Designing a minibinder against a clostridial SMI1/KNR4 family protein

The target is an SMI1/KNR4 family protein from Clostridia.

Target sequence: MVWKYKIDLEDKTIFSKIEQSREIEIPEDLKQLVIDENAATPEKYCFMVGNNERVFGSVLSFNKSDDDTVFKALDVVQDKNLLPFGIDPFGNYICLNLKSEEVVFFDHETDRIESTGKKLKQFIESLY

Starting binder sequence: SIEERIVRETALGLKALVLELIANPYLTDDNRGKARKLVSDIEAVLADPEITPQAGMMSLIRYALGYEVLKASAERREAAA

Backbone model:
């Protein structure tokens, strides 16, 4: 996958801070994606959830000073099992379900959640 | 600065494209609502005196992606008509 427009992660200890403050464990493959591609846009960005084609617009930024951040997304999603890590062009979030390990789509207007049925690596590899 | 001017001109150009798309008869009502949201979001970039050029450009790149998806959807519906 080719990624563009990365904003370097400023503080690698941010993961521990989030884990402590939210009482969650962030999977290592998600940490690595953020380290490698914080805020970046994938060249291939389409995915299916149910019968709907959706867009992975970019990885959320884990820098507090940036715009579309994981911190803003956490205030919106408000589900302890969901860790947002991506955003689409319309303000919806792509999240990792921390119990199922599946990537899910969160619709910000309806609060509906739909699973892709894919784990993080499968999800990224399935972008088209 | 030059960067601020580039961001402003990019935002104005993209806004014009999205406004043109809103008038497309093959855009669904749901997608027309999404296009109106894109216009509002682009206007927020233009109106934010504290946004950095880097943050502004990153947002506009995402909004351009949204524009392309909505435009492609309208084009598929037109071809199927």
């Amino acid at each position: 996958m080719v990624w563009k427009y990365k904003i370097d992660l400023e503080d690698k200890t941010i993961f521990s801070k989030i884990e402590q403050s939210r009482e969650i464990e962030i999977p290592e493959d998600l940490k690595q994606l953020v380290i490698d591609e914080n805020a970046a846009t994938p060249e291939k960005y389409c995915f299916m959830v149910g019968n709907n084609e959706r867009v992975f617009g970019s990885v959320l930024s884990f820098n507090k000073s940036d715009d579309d951040t994981v911190f803003k997304a956490l205030d919106v999603v408000q589900d302890k099992n969901l860790l947002p890590f991506g955003i689409d062009p319309f303000g919806n979030y792509i999240c990792l379900n921390l119990k199922s390990e599946e990537v899910v789509f969160f619709d910000h207007e309806t609060d509906r959640i739909e699973s892709t049925g894919k784990k993080l690596k499968q999800f990224i590899e399935s972008l088209y | 600065s030059i960067e601020e001017r580039i961001v402003r001109e990019t935002a104005l150009g993209l806004k014009a494209l999205v406004l043109e798309l809103i008038a497309n008869p093959y855009l669904t009502d749901d997608n027309r609502g999404k296009a109106r949201k894109l216009v509002s979001d682009i206007e927020a970039v233009l109106a934010d005196p504290e946004i950095t050029p880097q943050a502004g450009m990153m947002s506009l790149i995402r909004y351009a992606l949204g524009y392309e998806v909505l435009k492609a959807s309208a084009e598929r519906r037109e071809a199927a008509a």

All structures and binding outcomes described here are computed predictions, and none has been measured experimentally.

Trial 1. The first replacement is leucine 65 to valine, in helix 3 of the binder, where the leucine rests against target Tyr45 and Val55. Predicted affinity stays level with that of the parent sequence, meaning the best design so far, so the leucine is retained. Valine keeps the contact with target Tyr45 but loses Val55, suggesting that this site tolerates a smaller hydrophobic side chain.

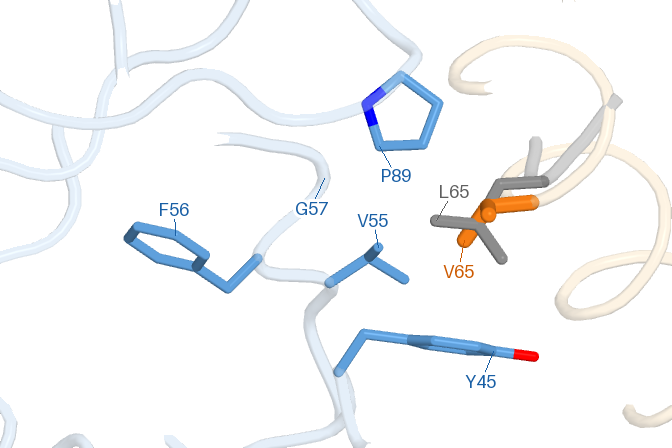
Leucine 65 to valine, with the old side chain gray, the new one orange, and target residues, including Tyr45 and Val55, blue. Each close-up shows one of several predicted models, with close polar atoms joined by dashes; the text follows the consensus of the predictions, so the two can differ.

Trial 2. Arginine 62 to alanine removes a helix 3 side chain that lies against target Gly57 and forms a salt bridge with target Asp68. The predicted advantage goes to the parent sequence by a wide margin. The variant cannot be placed reliably on the target, so its contacts are unknown, but the arginine probably serves as an anchor.

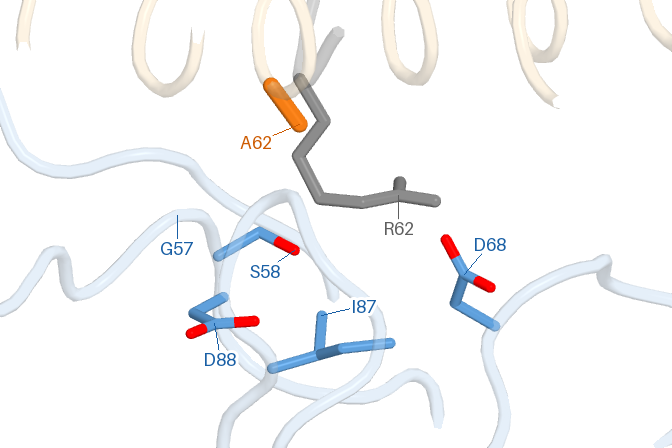
Arginine 62 to alanine, beside target Gly57, Asp68 and Asp88.

Trial 3. Methionine 58 to arginine changes a helix 3 residue that touches target Tyr5. As a result, a great deal of predicted affinity is gained, and the variant becomes the parent sequence. Arg58 hydrogen-bonds to the backbone of target Tyr5 and Ala39 and leans on target Ile7. Binder Arg62 also trades its packing against target Asp68 for contact with Asp88 and Pro89, including a hydrogen bond to the Asp88 backbone. The gain probably arises because arginine can donate hydrogen bonds to backbone carbonyls, which the methionine side chain cannot.

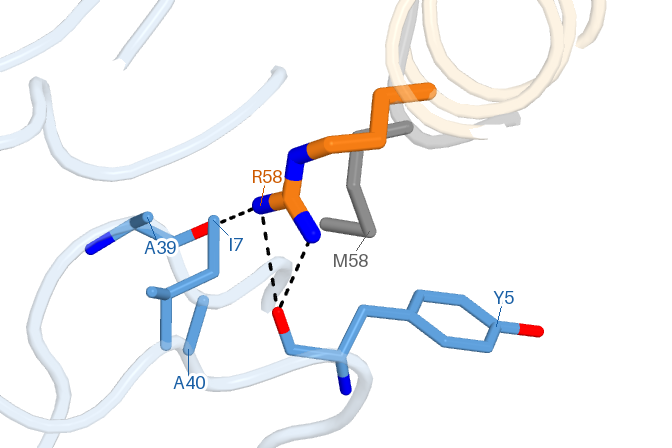
Methionine 58 to arginine, beside target Tyr5, Ile7 and Ala39.

Trial 4. Arginine 58 to valine puts a short, branched side chain in place of the one bonded to the backbone of target Tyr5 and Ala39. This yields a far looser predicted binder. Valine only rests against target Tyr5, and the missing hydrogen bonds are the likely cause. Elsewhere, binder Arg76 loses a salt bridge with target Glu53, and binder Asp48 approaches the similarly charged target Asp67.

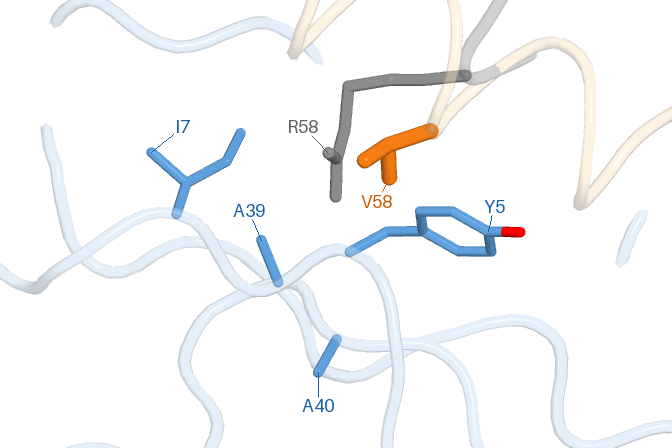
Arginine 58 to valine, beside target Tyr5, Ile7 and Ala39.

Trial 5. Arginine 36 to glutamate reverses a charge in helix 2, at a position with no lasting contact with the target. The variant is predicted to associate as readily as the parent sequence, which is retained. Glutamate also stays clear of the target, which probably explains why the charge matters little.

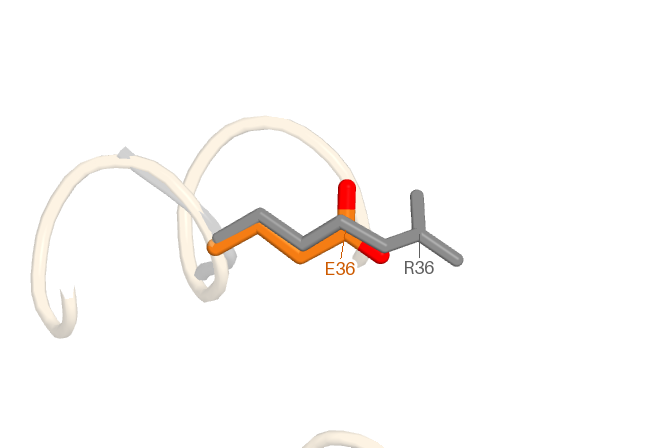
Arginine 36 to glutamate, with no target residue near enough to draw.

Trial 6. Alanine 55 to isoleucine enlarges a helix 3 residue that only grazes target Asp67. With this replacement, the binder is expected to bind much less strongly. Isoleucine likewise just grazes that aspartate, so the contacts do not explain the loss.

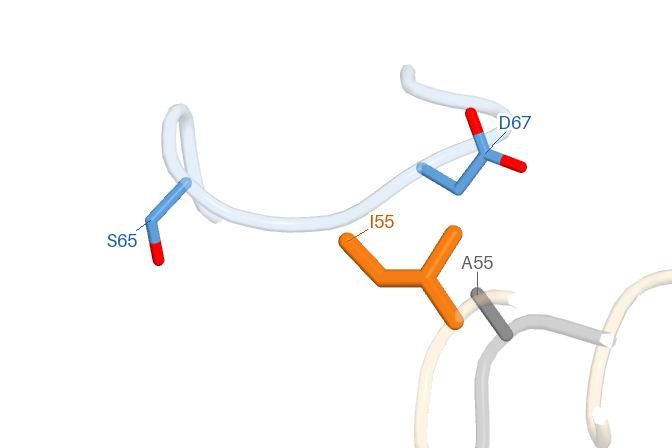
Alanine 55 to isoleucine, beside target Ser65 and Asp67.

Trial 7. Serine 59 to lysine alters a helix 3 residue that hydrogen-bonds to target Asp67 in the starting design but has no persistent partner in the parent sequence. Predicted affinity rises, and this variant becomes the parent sequence, carrying both Arg58 and Lys59. The lysine forms salt bridges with target Asp67 and Asp68, while binder Arg58 gains packing against target Tyr5. A long, positively charged side chain appears to suit this acidic loop.

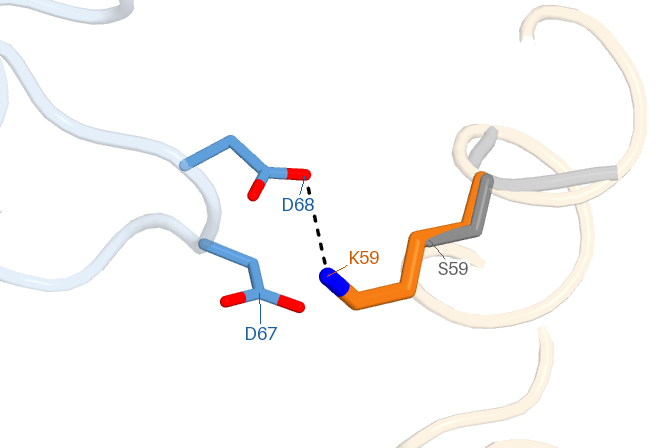
Serine 59 to lysine, beside target Asp67 and Asp68.

Trial 8. Arginine 62 to alanine is now tried in the new parent sequence. Here the arginine lies against target Gly57, Ile87, Asp88 and Pro89, pairs with Asp68 and hydrogen-bonds to the Asp88 backbone. The prediction strongly favors the parent sequence. Alanine merely brushes target Pro89, and binder Lys59 loses its bridge to target Asp68, suggesting that the arginine also helps to position its neighbor.

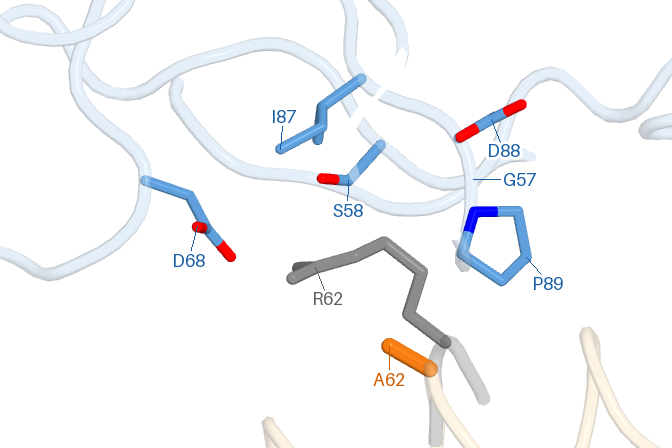
Arginine 62 to alanine, beside target Gly57, Asp68, Asp88 and Pro89.

Trial 9. Alanine 47 to glutamate adds a negative charge at a helix 2 position that does not engage the target. Predicted affinity is neither gained nor lost, and the alanine stays. Glutamate finds no target partner either, so the position probably lies outside the binding surface.

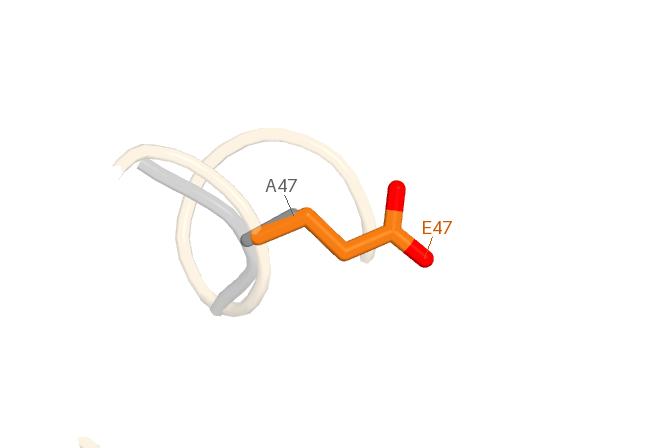
Alanine 47 to glutamate, with no target residue near enough to draw.

Trial 10. Lysine 59 to aspartate reverses the charge of the residue that pairs with target Asp67 and Asp68. The replacement yields a much looser binder in the prediction. Aspartate sets its carboxylate near those of the target loop, probably turning attraction into repulsion. The order at this position, lysine ahead of both serine and aspartate, fits a preference for positive charge.

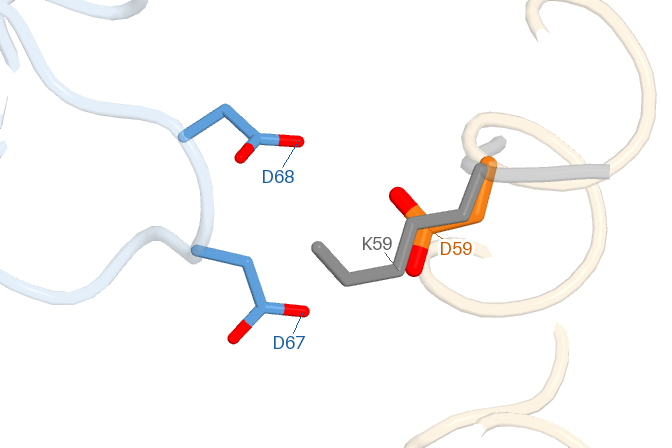
Lysine 59 to aspartate, beside target Asp67 and Asp68.

Trial 11. Arginine 62 to lysine exchanges one basic residue for another at the site formed by target Gly57, Asp68 and Ile87 through Pro89. The variant is predicted to associate less readily than the parent sequence. Lysine still pairs with target Asp68 and touches Asp88 and Pro89, but loses Gly57, Ile87 and the backbone hydrogen bond. Binder Arg58 and Lys59 also give up some contact. Charge alone therefore seems insufficient, and arginine's broad guanidinium group probably supplies the fit.

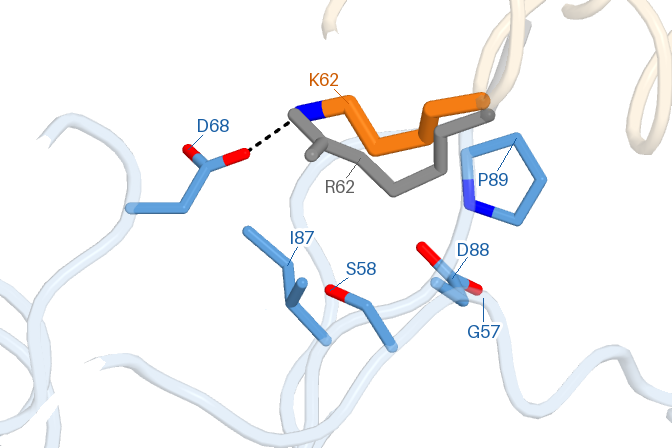
Arginine 62 to lysine, beside target Gly57, Asp68, Ile87 and Asp88.

Trial 12. Leucine 70 to serine places a small polar residue in helix 3, where leucine meets target Phe90. So modified, the binder is expected to bind just as strongly, and the parent sequence is kept. Serine makes no lasting contact with the target, which implies that the leucine's packing contributes little.

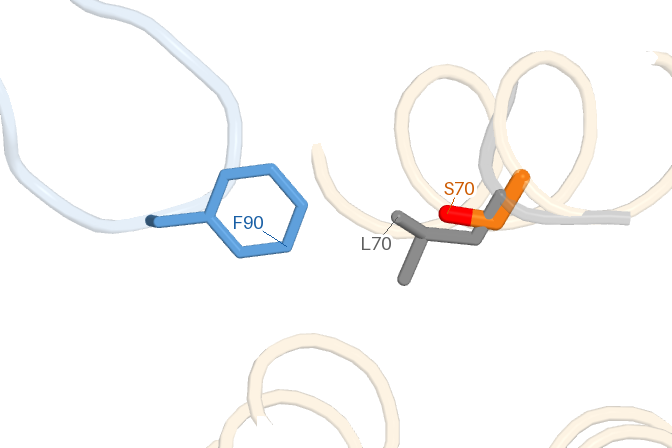
Leucine 70 to serine, beside target Phe90.

Trial 13. Glutamate 68 to arginine reverses the charge of a helix 3 residue that skims target Tyr45. Predicted affinity stays level, and the replacement is not carried forward. Arginine makes the same glancing contact, so neither charge seems to find a useful partner.

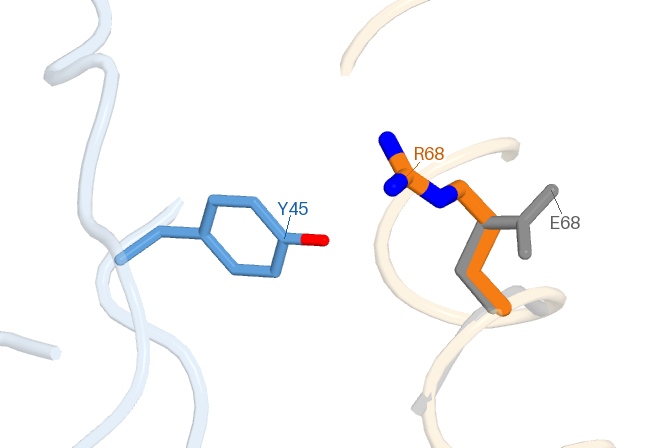
Glutamate 68 to arginine, beside target Tyr45.

Trial 14. Lysine 34 to leucine changes a helix 2 residue that rests on target Phe90, near the positive charge of target Arg54. The predicted comparison is a tie, and the parent sequence stands. Leucine keeps the contact with the aromatic ring while removing the charge, suggesting that any repulsion here costs little.

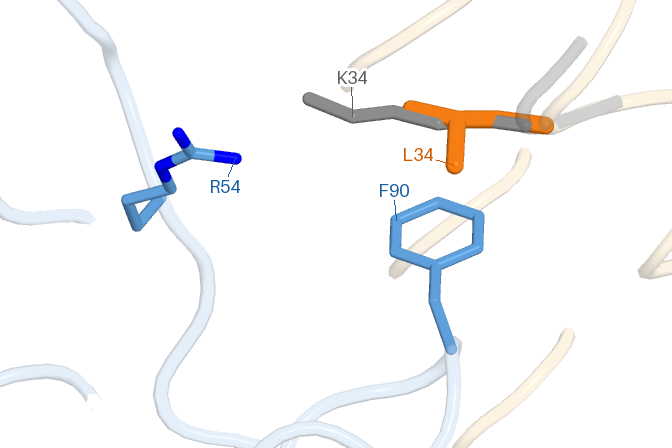
Lysine 34 to leucine, beside target Arg54 and Phe90.

Trial 15. Arginine 58 to lysine replaces the side chain that bonds to the backbone of target Tyr5 and Ala39 and lies against Tyr5 and Ile7. Predicted affinity is neither gained nor lost, and arginine is retained. Lysine preserves the backbone hydrogen bonds while its packing shifts to target Ala39. A long, positively charged hydrogen bond donor thus appears to matter more than the exact packing.

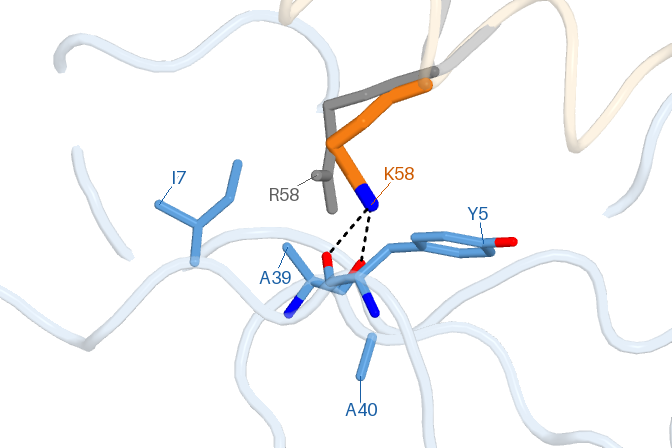
Arginine 58 to lysine, beside target Tyr5, Ile7 and Ala39.

Trial 16. Lysine 37 to asparagine shortens a helix 2 side chain that lies against target Phe90. This yields a looser predicted binder. Asparagine leaves the ring and makes only faint contact with target Glu109. The lysine's long hydrocarbon stem probably provides packing that a short amide cannot.

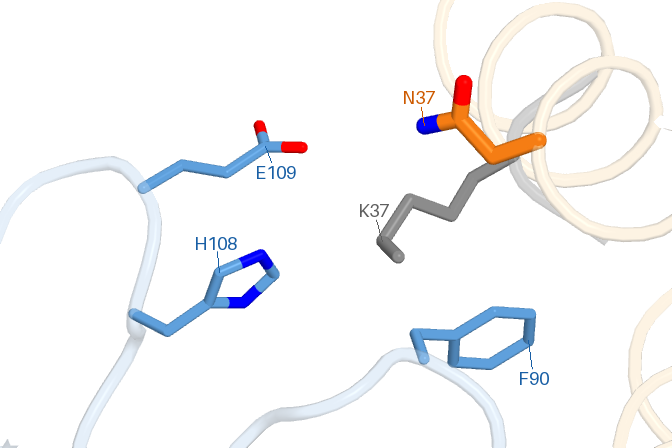
Lysine 37 to asparagine, beside target Phe90, His108 and Glu109.

Trial 17. Arginine 58 to valine is repeated, now with Lys59 in the binder, at the position that engages target Tyr5, Ile7 and Ala39. The variant is predicted to associate far less readily than the parent sequence. Valine scarcely reaches target Tyr5, and binder Arg62 loses its hydrogen bond to the backbone of target Asp88. The salt bridges from position 59 apparently cannot make up for the lost backbone bonds.

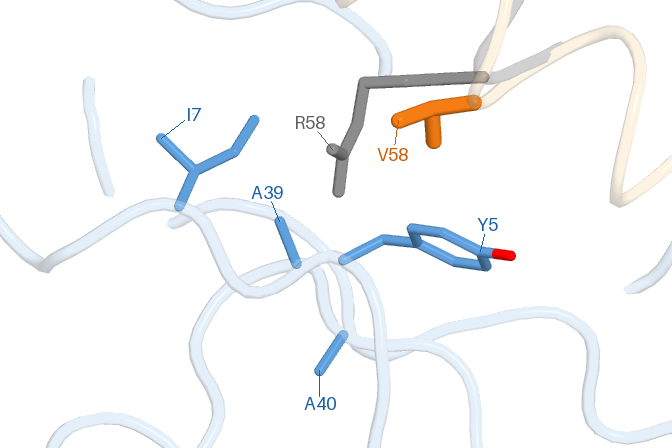
Arginine 58 to valine, shown with target Tyr5, Ile7, Ala39 and Ala40.

The best design overall carries methionine 58 to arginine and serine 59 to lysine. It is predicted to bind far better than the starting design, and its interface is modelled with confidence.

Final binder sequence: SIEERIVRETALGLKALVLELIANPYLTDDNRGKARKLVSDIEAVLADPEITPQAGMRKLIRYALGYEVLKASAERREAAA

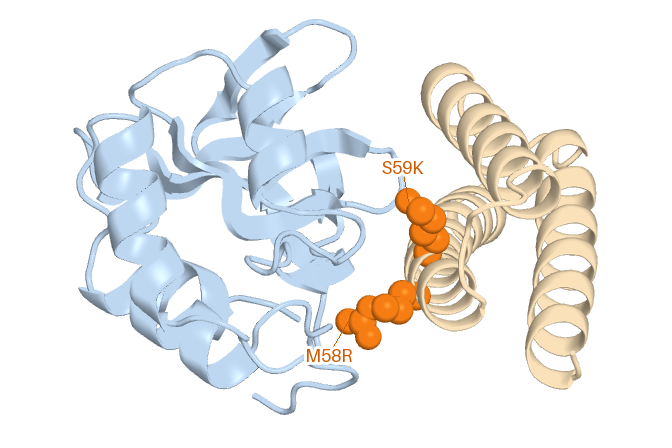
The final complex, with the target pale blue, the binder pale orange, and the side chains that differ from the start as orange spheres.

The predictions favor a binder whose interface centers on basic residues in helix 3. Position 58 needs a long hydrogen bond donor, arginine or lysine, to reach the backbone of target Tyr5 and Ala39. Position 59 does best with lysine, facing target Asp67 and Asp68. Position 62 calls for arginine, which pairs with target Asp68 and fits against Gly57 and Ile87 through Pro89 more fully than lysine does. In helix 2, lysine is favored at position 37, probably for its reach to target Phe90.

Around this center, binder Leu38, Ile61 and Val69 add hydrophobic contact and Arg76 pairs with target Glu53, although no trial tests them directly. Binder positions 34, 36, 47, 65, 68 and 70 each tolerate the one replacement tried, without predicted gain. The predictions argue against valine at 58, a negative charge at 59, alanine or even lysine at 62, and asparagine at 37. They also strongly favor alanine over isoleucine at 55, for reasons the contacts do not reveal.